Side-chain changes in a nanobody designed against a GIY-YIG protein

The target was a bacterial GIY-YIG domain-containing protein, possibly a single domain of it, with the sequence: MPNNERATAENLHHVYILKCSDGKSYTGCTNNLSNRLARHRKGQVHFTKSRLPVELITYITFNDKYKAYQFEKYLKSGSGRAFMNKRLI

The starting nanobody, numbered sequentially along its chain, was: QVQLQESGGGLVQAGGSLRLSCAASGTNFIILDAGWYRQAPGKEREFVATINIIGSTKYADSVKGRFTISRDNAKNTVYLQMNSLKPEDTAVYYCAVEALRLGGKLTPEDYWGQGTQVTVSS

The two are predicted to dock like this:
């Protein structure tokens, strides 16, 4: 039973940062950045639908889901938000 | 938990080139920022170059246009390409990283390598 789900592009995880219309950021994680950004822009994401338009500031790509999850968690913490604001945006 | 090992130093004539490498090893970490610093005998350690996780770089004025910092996140390795070397570049070069250890408090910590000697003869 051949399964190539581990092909390189499908195993990448992106932690991304948006600038929202309220001047604040939104941090998310996805394995399909273009599709996820499209959903944001269409107002299909609960946490950003009232804060449109959104602008992609940057993203960081990981080949390890655990690292991506941990980095997203870090960016949502107090020290991570400080790091993000000073170094990434 | 994170160990840094520099390599690529040595003796080179003025005008020559060297490429330094800094390999980070350890369990479950992410390099946030990385940099190179140098210390000549009798002087304080001075900044050379930094690179952040999204690839933004900064250089000391004395090395701009001659040195290039880069990183390979898949290999957890940071590089310093040094071109047009001058006797004034003679120093011990240190790699430093700010790394995020995973699976715990998620607090960044600073790590330093042991240094690699660069000697530029005239």
């Amino acid at each position: 039973m051949p399964n190539n789900e581990r092909a390189t592009a499908e195993n990448l995880h992106h932690v991304y940062i948006l600038k929202c219309s309220d001047g604040k950021s939104y941090t998310g994680c996805t394995n399909n950045l273009s599709n996820r950004l499209a959903r944001h822009r269409k107002g299909q994401v609960h946490f950003t639908k009232s804060r449109l338009p959104v602008e992609l500031i940057t993203y960081i790509t990981f080949n390890d889901k655990y690292k991506a999850y941990q980095f997203e968690k870090y960016l949502k913490s107090g020290s991570g938000r400080a790091f993000m604001n000073k170094r990434l945006i | 938990q994170v160990q840094l090992q520099e390599s690529g130093g040595g003796l080179v004539q003025a005008g020559g080139s060297l490429r330094l490498s800094c390999a980070a090893s350890g369990t479950n970490f992410i390099i946030l920022d990385a940099g190179w610093y140098r210390q000549a005998p009798g002087k304080e350690r001075e900044f050379v170059a930094t690179i952040n996780i999204i690839g933004s770089t900064k250089y000391a004025d004395s090395v701009k246009g001659r040195f290039t910092i880069s990183r390979d996140n898949a290999k957890n390795t940071v590089y310093l390409q040094m071109n047009s070397l001058k006797p004034e570049d003679t120093a011990v070069y240190y790699c430093a990283v700010e790394a995020l250890r995973l699976g715990g408090k998620l607090t960044p910590e600073d790590y330093w390598g042991q240094g690699t000697q660069v000697t530029v003869s005239s």

All structures and outcomes described here were computed, and none was measured in an experiment.

The first variant carried p.Glu98Ala in the binder's CDR3, where the glutamate had only grazed the target's Phe83. The baseline, meaning the best design so far, was predicted to remain the better binder. Ala98 made no lasting contact, and the nanobody sat differently on the target. The loss of so faint a contact did not readily explain this.

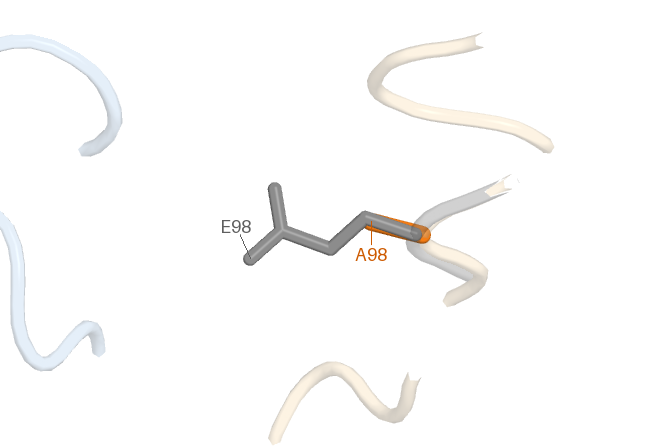
The p.Glu98Ala site, with the old binder laid onto the new pose, the old side chain gray and the new one orange; target residues, blue in these close-ups, are too distant to appear. These views use one predicted model apiece and draw its polar contacts as dashes; only those that persist from model to model count as bonds in the text.

In CDR2, p.Ile53Phe replaced a side chain that rested against the target's strand residue Ile60 and helix residue Phe71. This variant probably bound far less strongly, according to the prediction. It could not be placed reliably on the target. Both side chains are hydrophobic, so the likely problem was fitting a broad, rigid ring into a space suited to isoleucine.

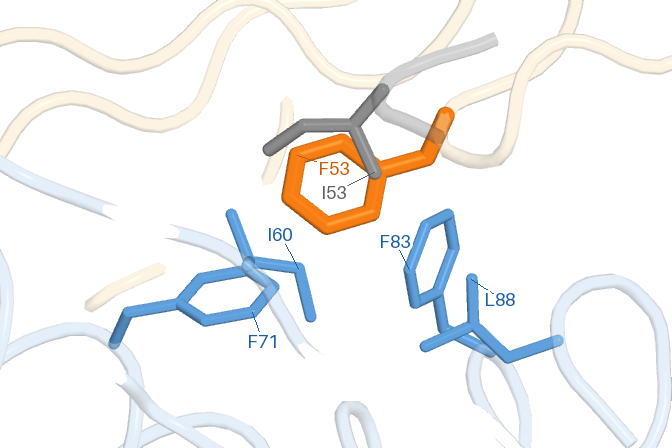
The p.Ile53Phe site with target residues Ile60, Phe71, Phe83 and Leu88.

The mutation p.Leu106Tyr altered a CDR3 leucine lying against Gln70, Lys73 and Tyr74 on a target helix. It was a large predicted loss for binding. No dependable pose emerged, suggesting that tyrosine was too bulky or inflexible for this stretch of helix.

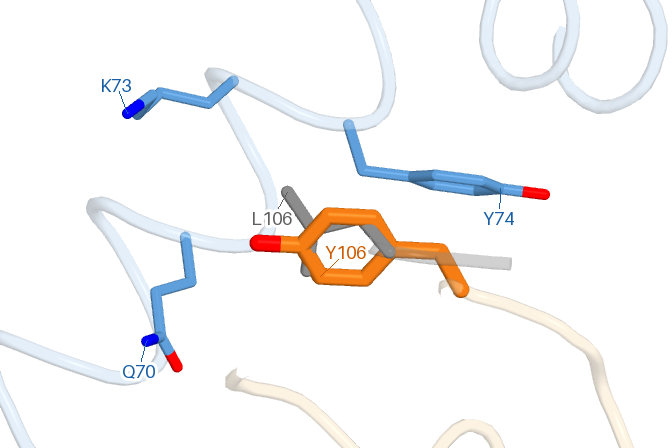
The p.Leu106Tyr site with target residues Gln70, Lys73 and Tyr74.

In CDR1, p.Asn28Ile changed an asparagine that brushed the target's Tyr66. The baseline was expected to be much the better binder. Ile28 lightly touched the target's Lys67 instead, and the backbone of the binder's Gly103 lost its hydrogen bond to Gln70. A branched hydrophobic residue may have disturbed the loops, though the contacts hardly accounted for so large an effect.

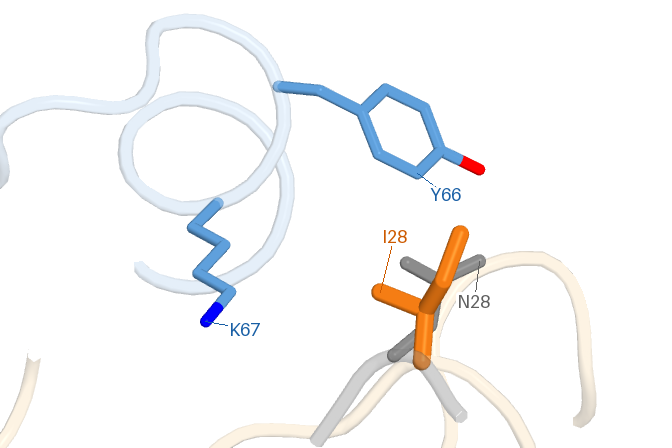
The p.Asn28Ile site with target residues Tyr66 and Lys67.

Also in CDR1, p.Ile30Tyr replaced an isoleucine nestled among the target's Phe62, Lys67 and Phe71. The variant was predicted to bind far more weakly. Its placement was uncertain, perhaps because a site already lined by two aromatic rings had little room for a third.

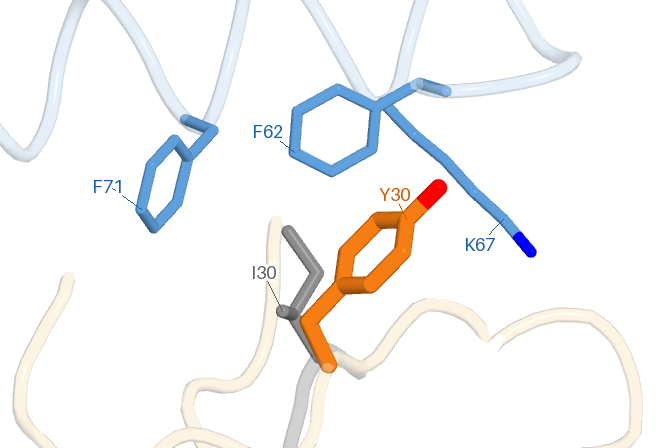
The p.Ile30Tyr site with target residues Phe62, Lys67 and Phe71.

With p.Glu98Tyr, an aromatic ring replaced the binder's glutamate at the edge of the target's Phe83. This was a computed loss for binding. Tyr98 lay against the target's Phe62 and Lys67, but in a different pose, so these contacts belonged to another, apparently poorer arrangement.

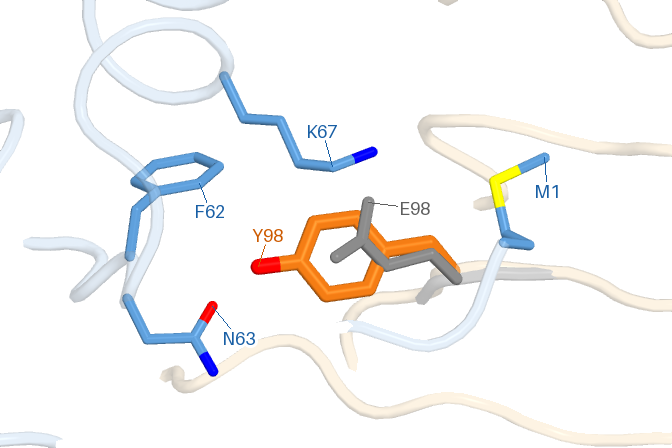
The p.Glu98Tyr site with target residues Met1, Phe62, Asn63 and Lys67, the old binder laid onto the new pose.

The CDR1 mutation p.Asp33Gly removed a side chain that formed a salt bridge with the target's Arg87. The baseline was predicted to stay the stronger binder. Gly33 had no persistent contact and the pose shifted, suggesting that the charge pair had helped orient the nanobody.

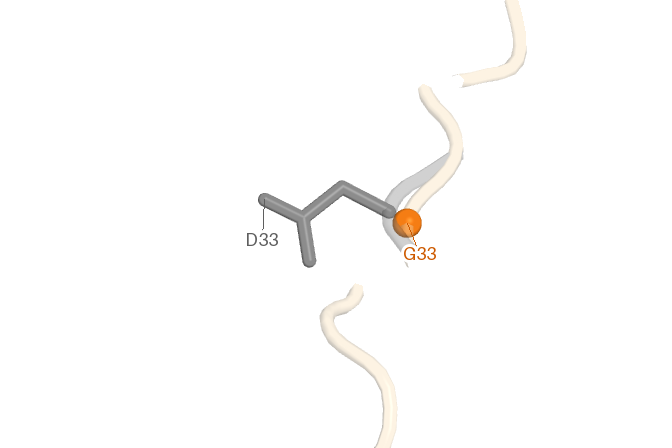
The p.Asp33Gly site, with the old binder laid onto the new pose and no target residue near enough to draw.

Next, p.Leu106Gln put an amide in place of the leucine beside the target's Gln70, Lys73 and Tyr74. Modelling indicated that the variant probably bound less strongly. Gln106 hydrogen-bonded to Gln70 and still met Tyr74, but not Lys73. The binder also lost Leu32's contact with Tyr74, Asn52's hydrogen bond to the Arg87 backbone, and Gly103's backbone bond to Tyr66. The new hydrogen bond apparently did not repay the loss of hydrophobic packing.

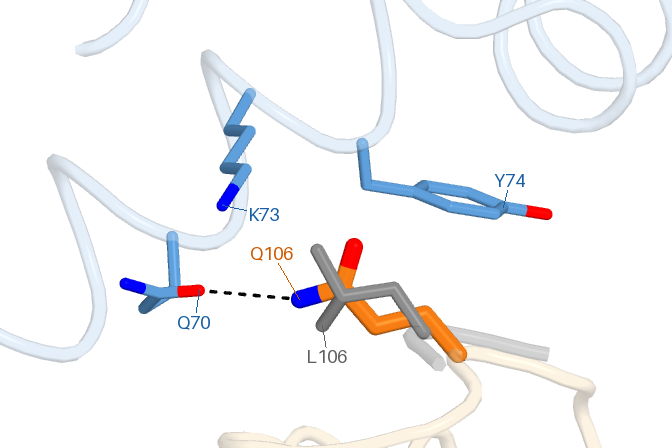
The p.Leu106Gln site with target residues Gln70, Lys73 and Tyr74.

The mutation p.Glu98Gly removed the binder side chain that skimmed the target's Phe83. It was roughly binding-neutral in the prediction, and the baseline was kept. Gly98 made no steady contact, and the pose changed again. The contacts did not explain why glycine was tolerated when alanine and tyrosine were not.

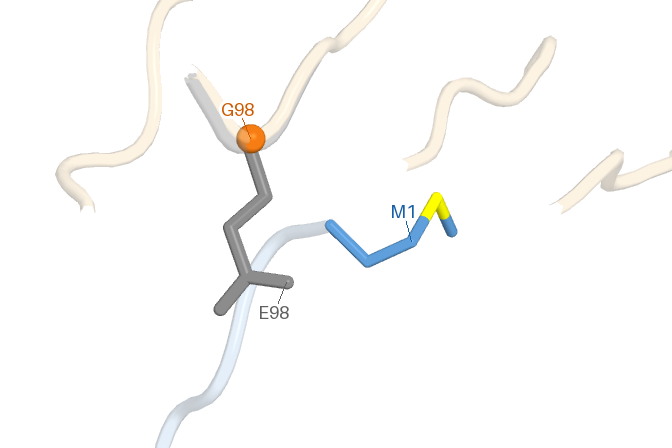
The p.Glu98Gly site with target residue Met1, the old binder laid onto the new pose.

A shorter amide came with p.Leu106Asn, again replacing the leucine against the target's Gln70, Lys73 and Tyr74. The baseline was expected to remain the better binder. Asn106 reached only Tyr74, while the binder lost Leu32's contact with Tyr74 and Gly103's backbone bonds to Tyr66 and Gln70. As with glutamine, a polar group seemed a poor substitute for hydrocarbon here.

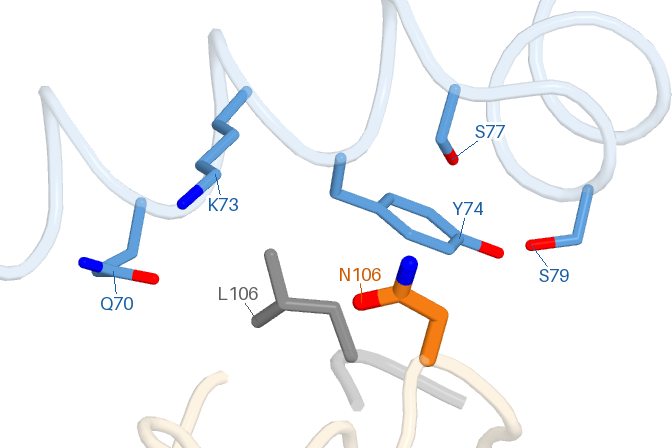
The p.Leu106Asn site with target residues including Gln70, Lys73 and Tyr74.

In CDR2, p.Ile54Asn changed an isoleucine tucked against the target's Ile60 and Leu88. The variant was predicted to bind much less strongly. No reliable pose was found. Burying an amide costs it hydrogen bonds to water, which these aliphatic neighbours probably could not replace.

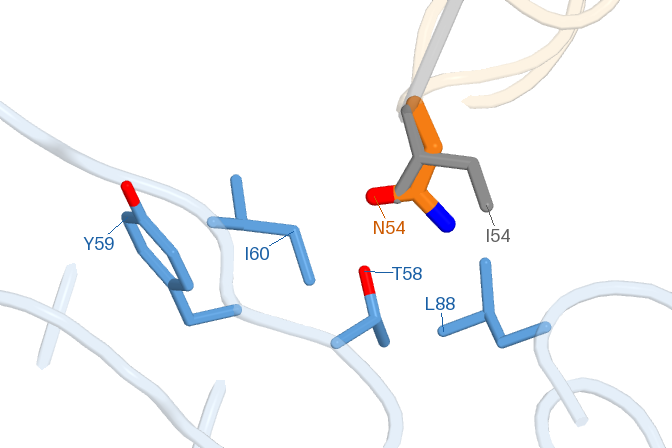
The p.Ile54Asn site with target residues including Ile60 and Leu88, the variant laid onto the earlier design's pose.

The mutation p.Ile30Arg introduced a positive charge where the isoleucine met the target's Phe62, Lys67 and Phe71. It was a large computed loss for binding. The variant could not be positioned with confidence. Arginine, like tyrosine, was probably too big, and Lys67 may also have repelled it.

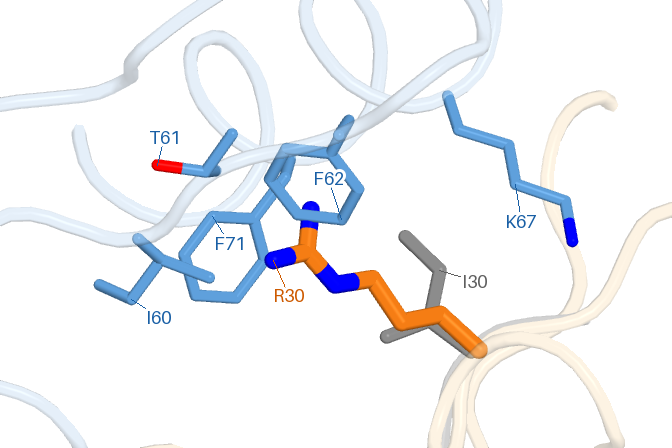
The p.Ile30Arg site with target residues including Phe62, Lys67 and Phe71, the variant laid onto the earlier design's pose.

With p.Asp33Glu, the binder's acid paired with the target's Arg87 grew by one methylene group. The baseline was predicted to be outperformed, and this variant took its place. Glu33 kept the salt bridge. Read alongside the glycine variant, this suggested that the charge mattered and that extra reach let it meet Arg87 more comfortably.

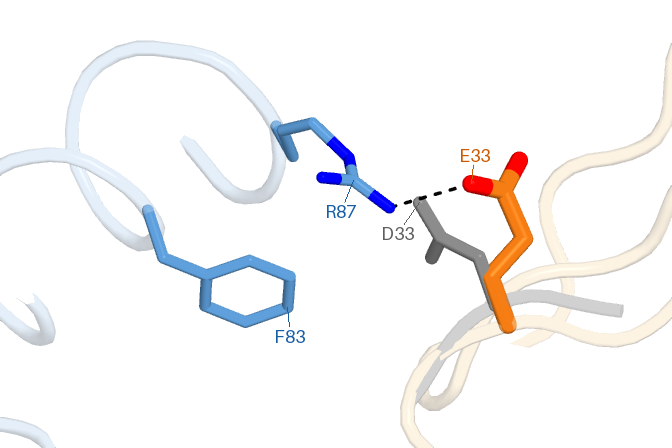
The p.Asp33Glu site with target residues Phe83 and Arg87.

On that baseline, p.Leu106Met replaced a leucine that now touched only the target's Lys73 and Tyr74. The variant probably bound more strongly, by the prediction, and became the baseline with Glu33 retained. Met106 spanned Gln70, Lys73 and Tyr74, although Leu32's contact with Tyr74 and Asn52's bond to the Arg87 backbone were lost. Methionine is hydrophobic, unlike the amides, and slender and flexible, unlike tyrosine, which plausibly let it follow the helix surface.

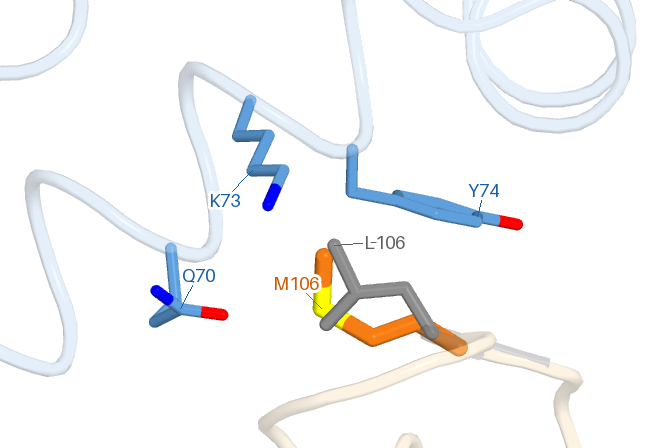
The p.Leu106Met site with target residues Gln70, Lys73 and Tyr74.

In CDR2, p.Ser56Leu changed a serine with no regular target contact. It was predicted to be about binding-neutral and was not carried forward. Leu56 found no partner either, so its added hydrophobic surface presumably went unused.

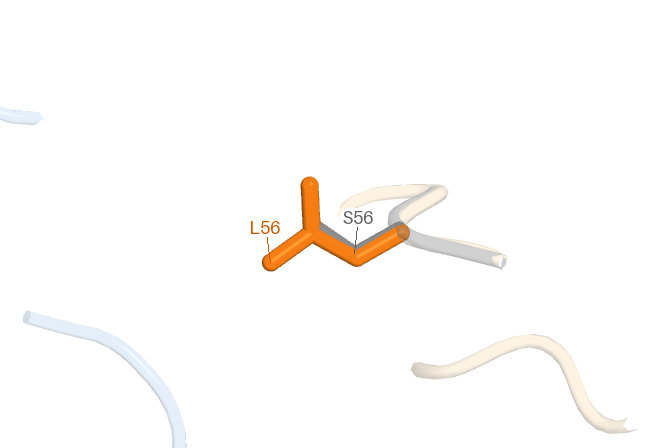
The p.Ser56Leu site, with no target residue near enough to draw.

The mutation p.Asn28Ser shortened a CDR1 residue that, in this baseline, leaned on the target's Tyr66. The baseline was expected to be roughly matched, and it stayed. Ser28 only grazed Tyr66. Given the earlier isoleucine result, staying small and polar may have mattered more than this contact.

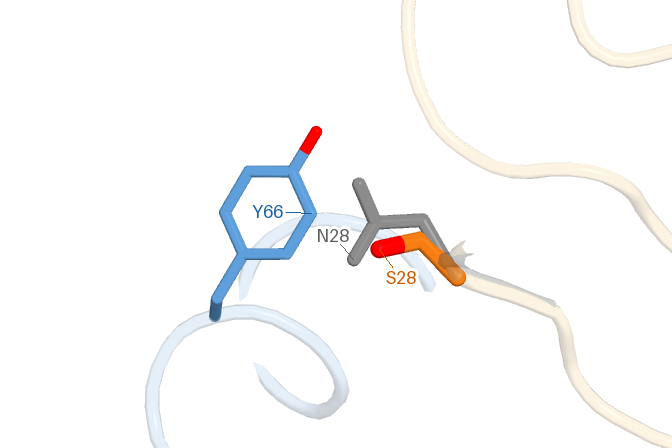
The p.Asn28Ser site with target residue Tyr66.

With p.Ile54Met, an unbranched chain replaced the isoleucine against the target's Ile60 and Leu88. The variant was predicted to bind about as strongly and was not adopted. The pose differed, however, with Met54 against the target's Lys73 and Tyr74. The result therefore did not show that methionine fitted the original site.

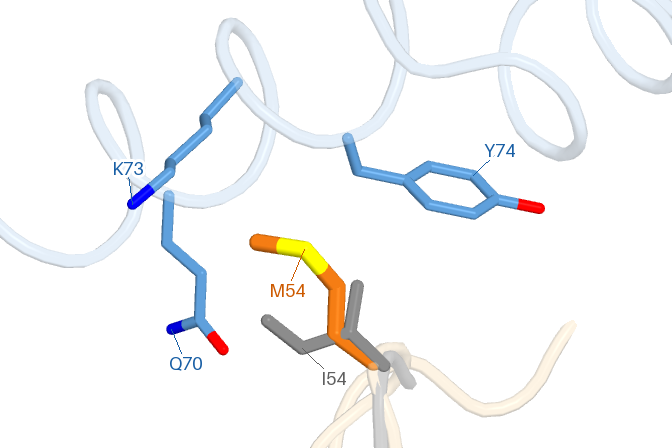
The p.Ile54Met site with target residues Gln70, Lys73 and Tyr74, the old binder laid onto the new pose.

In CDR1, p.Leu32Ile swapped in an isomer of the leucine contacting the target's Phe71 and Phe83. This was a predicted loss for binding, and the baseline stood. Ile32 kept Phe83 but lost Phe71, possibly because branching nearer the backbone left it unable to bridge both rings.

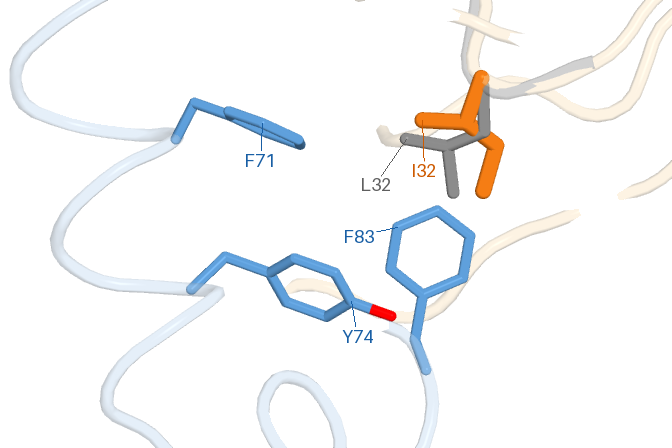
The p.Leu32Ile site with target residues Phe71, Tyr74 and Phe83.

The best design overall carried p.Asp33Glu and p.Leu106Met. It was predicted to bind far better than the starting nanobody, with moderate confidence in the modelled interface, where the binder's Glu98 also formed a salt bridge with Arg87.

Its sequence was: QVQLQESGGGLVQAGGSLRLSCAASGTNFIILEAGWYRQAPGKEREFVATINIIGSTKYADSVKGRFTISRDNAKNTVYLQMNSLKPEDTAVYYCAVEALRLGGKMTPEDYWGQGTQVTVSS

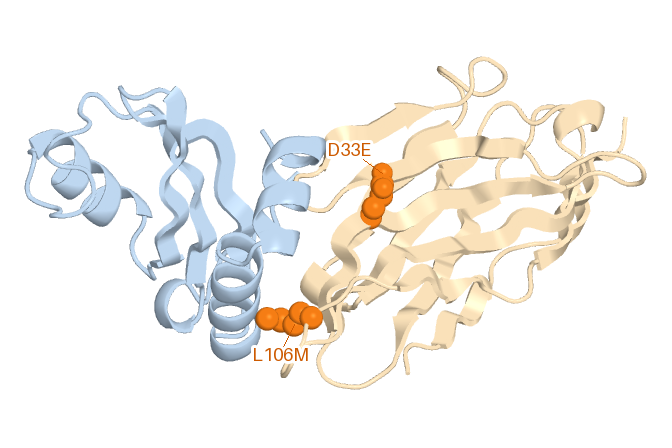
The whole final complex, with the target pale blue, the binder pale orange and the side chains that differ from the start as orange spheres.

Overall, the predictions favored medium-sized aliphatic side chains against this target's hydrophobic surface: binder Ile30, Leu32, Ile53 and Ile54 over target Ile60, Phe62, Phe71, Phe83 and Leu88. Along the target helix from Tyr66 to Tyr74, they favored a flexible, hydrophobic methionine at binder position 106, accompanied by the unvaried Leu100, Leu102, Pro108 and Gly103 backbone. The target's Arg87 called for an acid at binder position 33, preferably glutamate. Position 28 suited a small polar residue, Glu98 was best retained because every replacement altered the pose, and leucine at 56 added nothing. The changes to avoid were aromatic rings at 30, 53, 98 and 106, arginine at 30, amides at 54 and 106, isoleucine at 28 and 32, alanine at 98, and removal of the charge at 33.